Side-chain changes in a nanobody designed against a CBS domain-containing protein

Target, a CBS domain-containing protein from the Terrabacteria group: MLTVADIMTPNVTTIASGATVAEAIDLMQQRQIRALLVEHRSQDMPFGMVTERDIVYTVVARGHNPEKVLVQDIMRQPCISLAPHLTIQEASQVLSDTSMQRAPVVQDGRLLGVISVTDIFMRGISEPALSH

Starting nanobody (VHH), numbered sequentially like the target: QVQLQESGGGLVEAGGSLRLSCLGSGLISRLYAVGWFRQAPGKEREFVASILWKSGIANYADSVKGRFTISRDNAKNTVYLQMSSLKPEDTAVYYCAGYLYDGREVWGQGTQVTVSS

Structure prediction before any mutation:
């Protein structure tokens, strides 16, 4: 039974909510990633998320200067989160229900990784059994 | 503010059946899934079954597949675990867990299931 924990990306790149969008762009391009998790300030607050699509649609398309826009001004919060024991079908259904392409994987309030549609497509759909 | 309460545990003979209930109260719209886990003495807690609240998609651990059925009744805010063909190795404390969209987990107090040979 293939789960979120089996295919998620365990190294999560984060950014502070007070960082500029220019900083977010640089980090995303340097690490070749499509989204950043935005750090929460306390355990009672949900994570945020900023994606390449958010930046393109809300900053670039509108001609705003990325050096003058903060991550907190465009981020999605709350960011939905998924439990690590969910199967790929369960995770896919929640992502579909919420129109999200990725979600942090959280257990007992601890961030374990991020799962994305790309992770599911590349690692979750036709994973051959290694016992072959 | 989501709270969960298990019921339905007890003593049953091998080969028998038992139905557990997990009643949810509070802000139920914040749940996306409910799962059942169990912990036998001296063992780590293990996944048993889960169900997505909205769609009803269910999933089972291999050890219980074909014997256990998880279901939900959204009108009663209740998730059920129907256990059949019970074996002594199913003896454990069974917990229900709710998973919220913001990443929090809520857990019930647990209910004991004992399967005698």
């Amino acid at each position: 039974m293939l789960t979120v924990a089996d295919i998620m990306t365990p190294n999560v790149t984060t950014i502070a909510s007070g960082a500029t969008v220019a900083e977010a762009i640089d980090l995303m391009q340097q690490r070749q990633i499509r989204a950043l998790l935005v750090e929460h300030r306390s355990q009672d607050m949900p994570f945020g998320m900023v994606t390449e699509r958010d930046i393109v649609y809300t900053v670039v398309a509108r001609g705003h200067n990325p050096e003058k826009v903060l991550v907190q001004d465009i981020m999605r919060q709350p960011c939905i989160s998924l439990a690590p024991h969910l199967t790929i079908q369960e995770a896919s259904q929640v992502l579909s229900d919420t129109s999200m392409q990725r979600a942090p994987v959280v257990q007992d309030g601890r961030l374990l990784g991020v799962i994305s549609v790309t992770d599911i497509f590349m690692r979750g759909i036709s994973e051959p059994a290694l016992s072959h | 503010q989501v709270q969960l309460q298990e019921s339905g545990g007890g003593l049953v003979e091998a080969g028998g059946s038992l139905r557990l209930s997990c009643l949810g109260s509070g802000l139920i719209s914040r749940l996306y899934a409910v799962g059942w886990f169990r912990q036998a003495p001296g063992k780590e807690r293990e996944f048993v079954a889960s169900i997505l609240w909205k769609s009803g998609i269910a999933n089972y651990a291999d050890s219980v597949k074909g014997r256990f059925t998880i279901s939900r009744d959204n009108a009663k805010n209740t998730v059920y675990l129907q256990m059949s063909s019970l074996k002594p190795e199913d003896t454990a404390v069974y917990y229900c867990a709710g998973y919220l969209y913001d990443g929090r987990e809520v857990w019930g107090q647990g209910t004991q299931v004992t399967v005698s040979s």

All structures and effects on binding described here are computed predictions, not measured results.

Variant 1. Y32G removed a CDR1 side chain that lay against target Leu82, Leu86 and Val94 and hydrogen-bonded to the backbone of Ala83. Predicted binding was worse than that of the starting design, which remained the working design. The nanobody adopted a different pose, with Gly32 only grazing target Asp97. The tyrosine probably anchored the loop, its ring covering hydrophobic surface and its hydroxyl meeting the backbone.

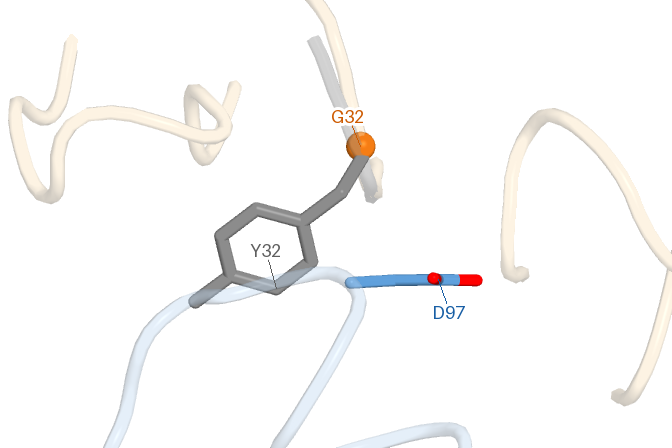
Y32G near target Asp97, with the old binder laid onto the new pose; old side chains are gray, new ones orange and target residues blue. Here and below, any dashes link polar atoms that lie close in one sampled model; the text follows the consensus of the predictions, so the two can differ.

Variant 2. S55P changed a CDR2 serine resting against target Gln93, and G103D a CDR3 glycine in slight contact with target Ser81 and Val106. With both introduced, predicted affinity fell sharply, and they were dropped. No reliable pose emerged. Proline restricts the backbone, and aspartate adds bulk and charge where there was no side chain, so either could have been responsible.

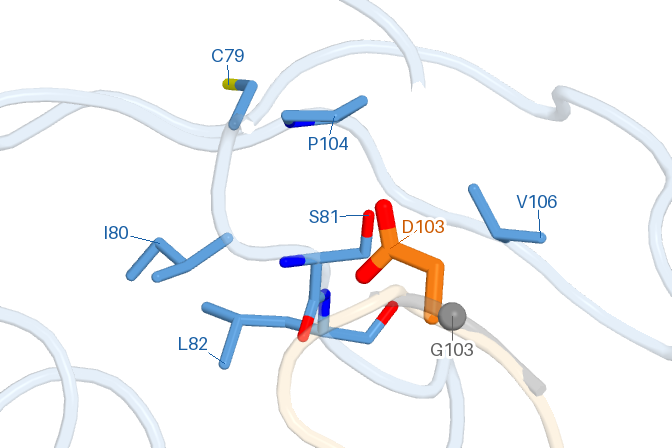
G103D laid onto the earlier pose, with target Cys79 to Leu82, Pro104 and Val106.

Variant 3. Y32R replaced the CDR1 tyrosine and was combined with two CDR3 changes, Y99W and E105R. Binder Tyr99 had lain against target Ala83 and His85, while Glu105 had hydrogen-bonded to the backbone of target Asp108, despite their like charges. The combination seemed to hurt modelled binding badly and was not kept. The complex could not be predicted with confidence. Arginine may have suited the hydrophobic surroundings of position 32 poorly, but no change was isolated.

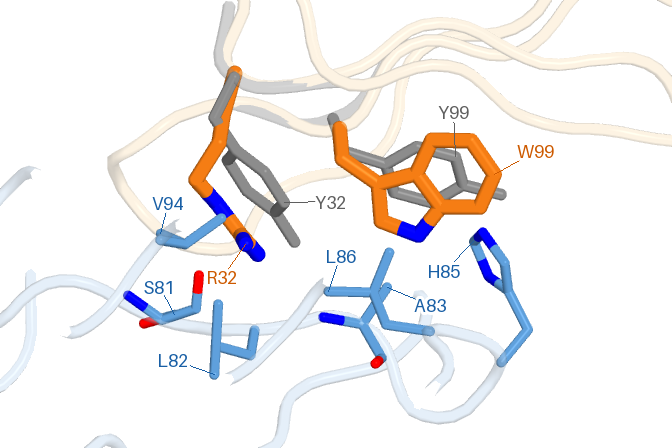
Y32R and Y99W laid onto the earlier pose, with target Ser81, Leu82, Ala83, His85, Leu86 and Val94.

Variant 4. S50G removed a CDR2 hydrogen bond to target Glu90, and Y99W enlarged the ring beside target Ala83 and His85. Predicted binding was better than that of the working design, and both changes were carried forward. Trp99 kept the tyrosine's partners and also reached target Gln107, whereas Gly50 hardly met Glu90. Elsewhere, binder Tyr32 gained contact with target Ile80, Ile57 moved from Gln93 to Glu90, and Glu105 bonded to the backbone of Gly109, while Tyr101 lost its backbone bond to Ser81. The broader ring plausibly covered more surface, although the credit could not be divided between the changes.

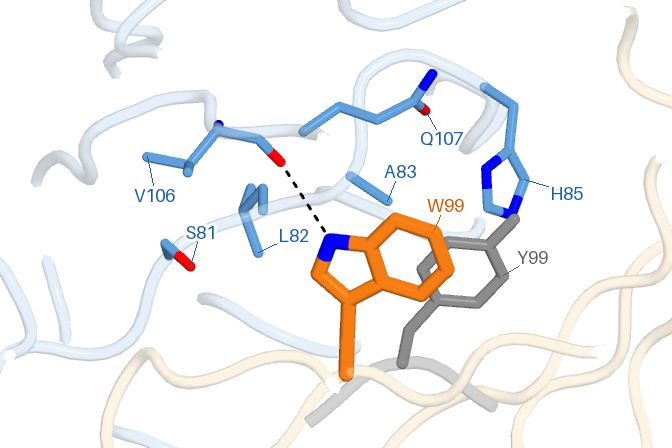
Y99W with target Ser81, Leu82, Ala83, His85, Val106 and Gln107.

Variant 5. L52T shortened a CDR2 side chain that lay against Glu90 and Gln93 on the target helix. Computed affinity dropped steeply, so the leucine was retained. No dependable binding mode was found. Leucine can cover the aliphatic stems of such polar residues, and the shorter, more polar threonine probably could not.

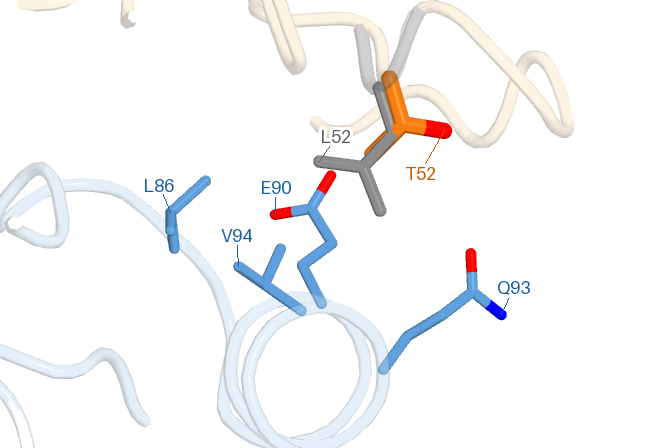
L52T laid onto the earlier pose, with target Leu86, Glu90, Gln93 and Val94.

Variant 6. D102N and G103K altered neighbouring CDR3 residues. Asp102 had contacted target Pro78, and the backbone of Gly103 had hydrogen-bonded to target Ser81. The pair appeared very damaging to predicted binding and was discarded. The pose became uncertain. As in variant 2, a side chain at position 103 may have obstructed the loop's close approach, although the charge lost at position 102 could also have mattered.

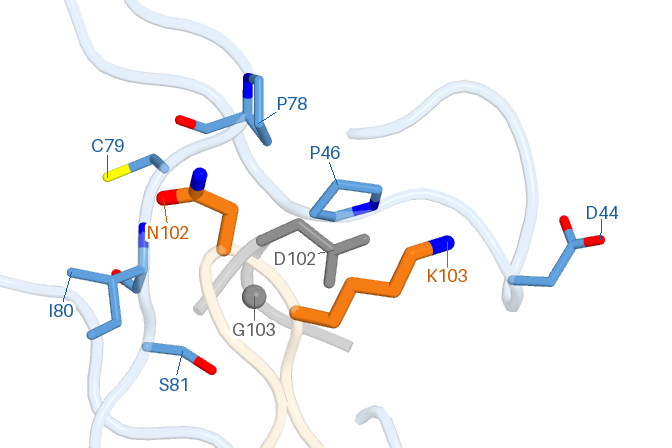
G103K and D102N laid onto the earlier pose, with target Asp44, Pro46 and Pro78 to Ser81.

Variant 7. Y32L, S55G and R104I changed one residue in each CDR. Binder Tyr32 had covered target Ile80, Leu82 and Val94 and bonded to the backbone of Ser81; Ser55 had brushed target Gln93, and Arg104 had rested on target Pro46. Predicted binding was far worse than that of the working design, which stood unchanged. No credible complex was obtained. Leucine preserved hydrophobicity but lacked the tyrosine's reach and hydroxyl, a possible explanation that the accompanying changes left unconfirmed.

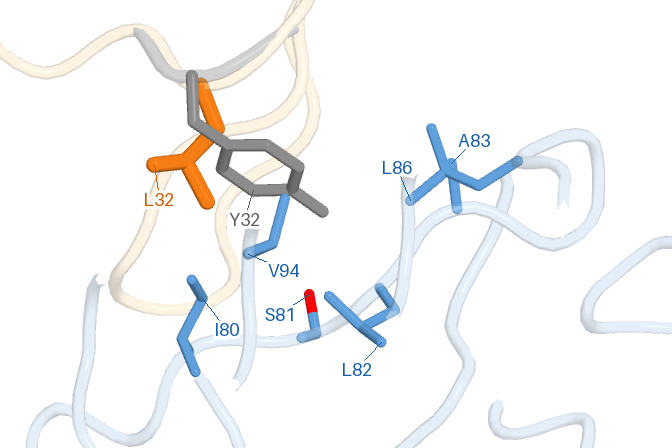
Y32L laid onto the earlier pose, with target Ile80 to Ala83, Leu86 and Val94.

Variant 8. N59K replaced a CDR2 asparagine that touched target Thr87 and bonded to the backbone of His85. Y101W enlarged a CDR3 ring lying against target Ile80 and Thr98. With these introduced, expected affinity fell greatly, and neither was kept. The nanobody could not be placed reliably. Lysine may have disrupted a short-range hydrogen bond, or tryptophan may have been too bulky here.

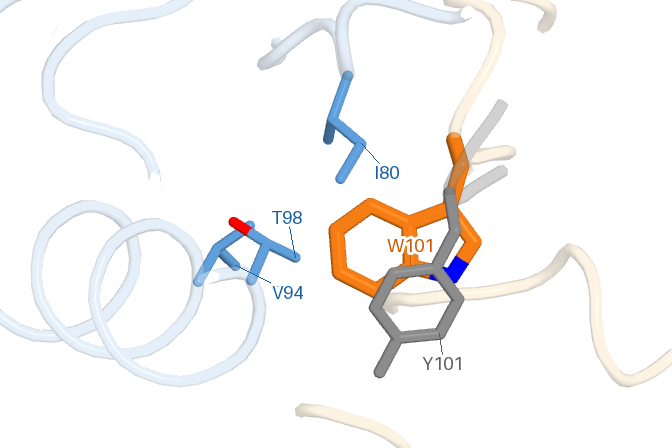
Y101W with target Ile80, Val94 and Thr98.

Variant 9. W99Y, Y101K and E105P all lay in CDR3. Trp99 had contacted target Ala83, His85 and Gln107, and Tyr101 target Ile80 and Thr98. Glu105 had lain along target Gln107 and Asp108, bonding to the backbone of Asp108 and Gly109. The set seemed to harm modelled binding severely and was rejected. No pose was well supported. Tyrosine had been accommodated at position 99 in the starting design, so the lost ring at 101 or the proline at 105 was the likelier cause.

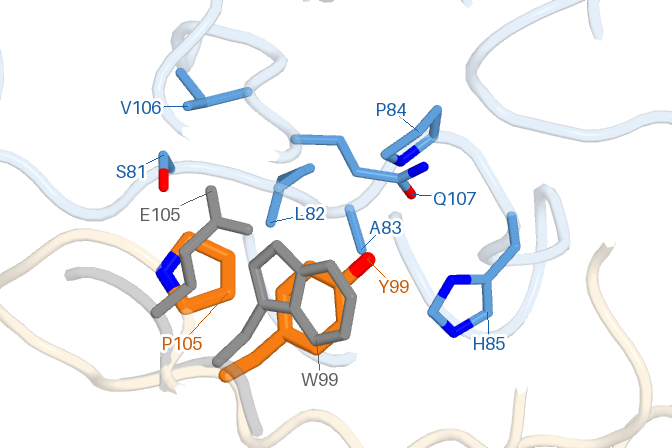
W99Y and E105P laid onto the earlier pose, with target Ser81 to His85, Val106 and Gln107.

Variant 10. S55R lengthened the CDR2 residue that skimmed target Gln93, and E105L removed the carboxylate bonded to the backbone of target Asp108 and Gly109. Predicted binding was much weaker than that of the working design, and both changes were abandoned. The prediction gave no trustworthy arrangement. Leucine's inability to make those hydrogen bonds may have contributed, as may crowding by the arginine.

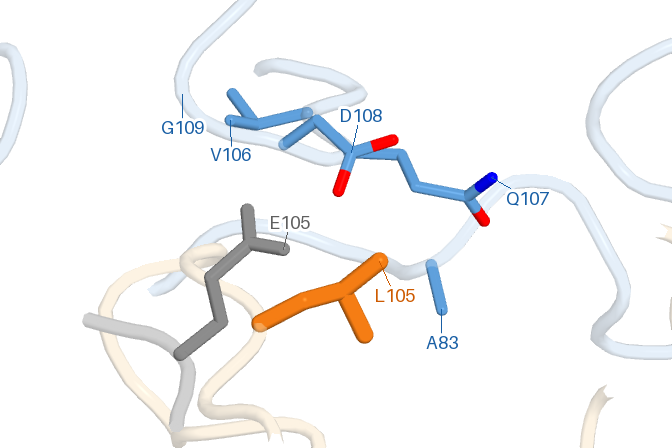
E105L laid onto the earlier pose, with target Ala83 and Val106 to Gly109.

Variant 11. A33N changed a CDR1 alanine that had no steady contact with the target. Predicted affinity rose, and this variant became the working design. Asn33 hydrogen-bonded to target His85 and lay against Leu86. A small amide was apparently long enough to reach a polar partner without displacing its neighbours.

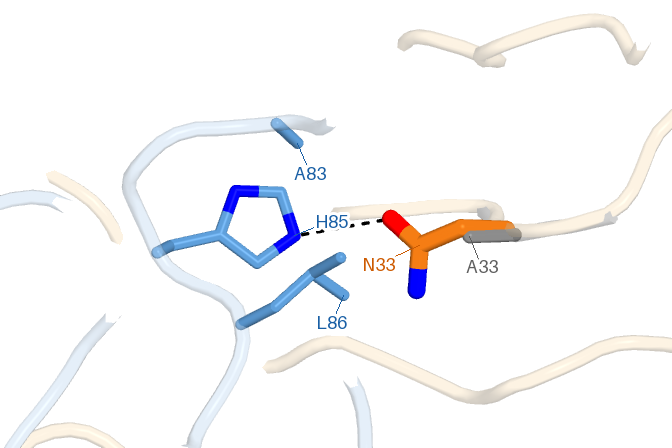
A33N with target Ala83, His85 and Leu86.

Variant 12. E105L was tested alone, replacing the glutamate that bonded to the target backbone at Asp108 and Gly109 and sat close to the negative charge of Asp108. The change seemed to hurt predicted binding greatly, so Glu105 stayed. Leu105 scarcely reached Asp108. Binder Arg45 lost its salt bridge to that residue, Tyr32 its contact with target Ile80, and Ser55 its bond to target Gln93. New contacts from binder Leu52 to target Val94 and from Ile57 to Gln89 did not compensate. The glutamate's hydrogen bonds were probably worth more than any repulsion between the like charges.

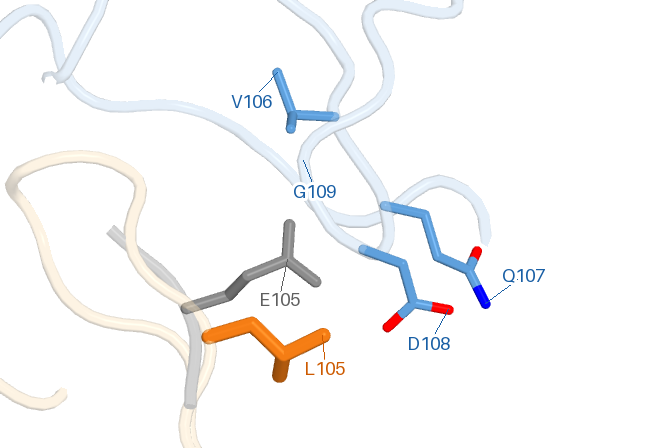
E105L with target Val106 to Gly109.

Variant 13. W99P and L100I changed adjacent CDR3 residues. Trp99 had covered target Ala83, His85 and Gln107 and bonded to the backbone of Val106, while Leu100 had only grazed target Ile80. Modelled binding was far poorer than that of the working design, and the pair was set aside. No convincing pose remained. Proline was the likelier cause, since it removed the aromatic surface and constrained the backbone, but it was not tested separately.

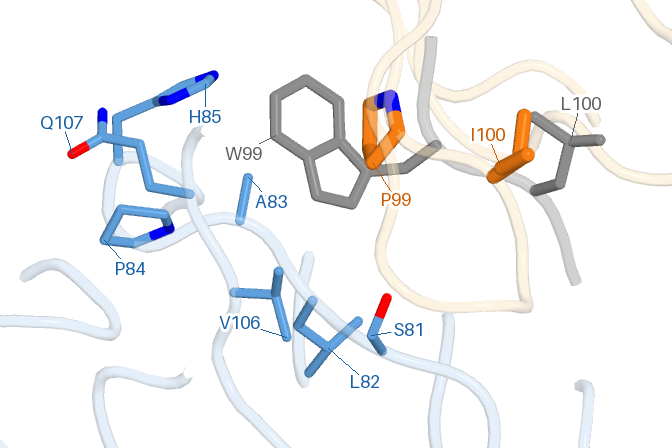
W99P and L100I laid onto the earlier pose, with target Ser81 to His85, Val106 and Gln107.

Variant 14. R30S and L31I changed CDR1 residues with no steady target contact, and I57N replaced a CDR2 isoleucine lying against target Glu90. With these introduced, computed affinity increased, and all three were carried forward. Ser30 and Ile31 still made no lasting contact, and Asn57 remained against Glu90. An amide may suit an acidic neighbour better than a hydrocarbon does, but the contacts did not explain the gain.

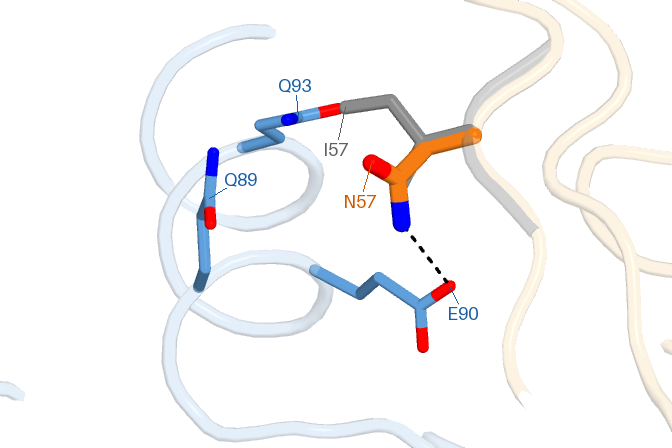
I57N with target Gln89, Glu90 and Gln93.

Variant 15. N33T replaced the CDR1 asparagine that bonded to target His85 and touched Leu86, and G35K added a long side chain where glycine had only just reached His85. The pair appeared to weaken predicted binding and was not adopted. Lys35 bonded to target His85 and formed a salt bridge with Glu90, but Thr33 merely brushed Leu86, and the pose shifted. Binder Tyr32 gained target Leu86 while losing Ile80 and the Ser81 backbone bond; Phe37 left target His85, and Lys54 gained a backbone bond to target Asp97. The new interactions may have come at the cost of a better overall fit.

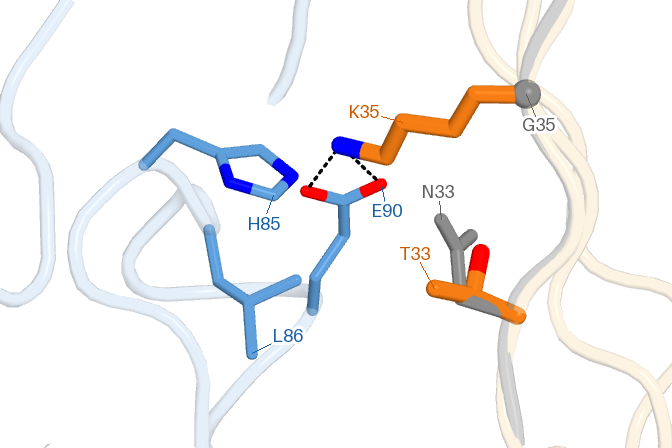
G35K and N33T with target His85, Leu86 and Glu90, the old binder laid onto the new pose.

Variant 16. N57H replaced the CDR2 asparagine resting against target Glu90. Predicted binding was on par with that of the working design, which kept Asn57. His57 formed a hydrogen bond to Glu90, while binder Asn59 gave up its own bond to that residue for one to the backbone of target His85. The bonds seemed to have been rearranged with little net benefit.

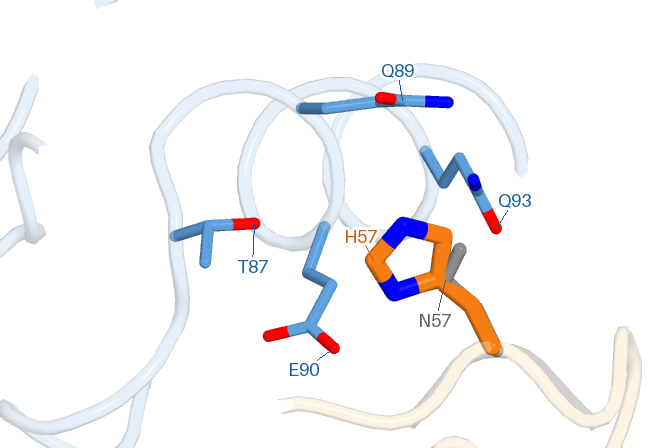
N57H with target Thr87, Gln89, Glu90 and Gln93.

The best design overall was variant 14, carrying R30S, L31I, A33N, S50G, I57N and Y99W. Its interface was modelled with confidence, and its predicted binding was far better than that of the starting design.

Final sequence: QVQLQESGGGLVEAGGSLRLSCLGSGLISSIYNVGWFRQAPGKEREFVAGILWKSGNANYADSVKGRFTISRDNAKNTVYLQMSSLKPEDTAVYYCAGWLYDGREVWGQGTQVTVSS

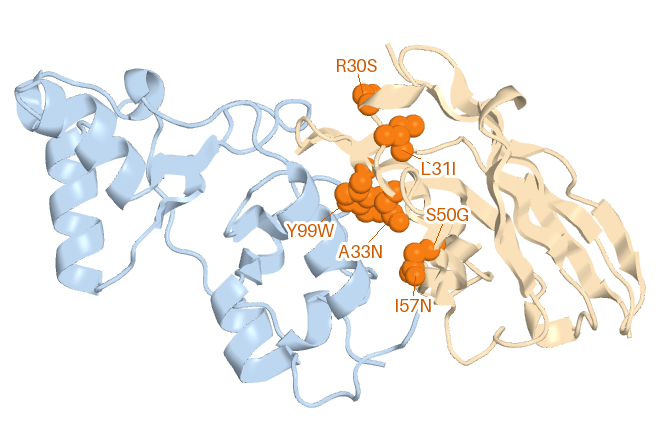
The final complex, with the target pale blue, the binder pale orange and side chains that differ from the start as orange spheres.

For this target, the predictions favored aromatic side chains over the loop running from Ile80 to Leu86 and the surface beside it. Binder Tyr32 covered target Ile80, Leu82 and Val94 while bonding to the backbone, Trp99 spanned target Ala83, His85 and Gln107, and Tyr101 lay against target Ile80 and Thr98. Target His85 was further enclosed by binder framework residues Phe37 and Phe47 and by a small hydrogen-bonding amide, Asn33.

Along the target helix, the predictions favored leucine at binder position 52 against Glu90 and Gln93, and accepted asparagine or histidine at 57. Binder Asn59, Ser55 and Lys54 supplied polar partners for target Glu90, Gln93 and Asp97, respectively. At target Asp108 and Gly109, glutamate was preferred at binder position 105 for its apparent value in backbone bonding, with framework Arg45 pairing with the Asp108 charge.

The clearest changes to avoid, on these predictions, were glycine at binder position 32, threonine at 52 and leucine at 105. Side chains at 103, prolines in the contacting loops and lysine at 35 were also disfavored, though only in combination with other changes.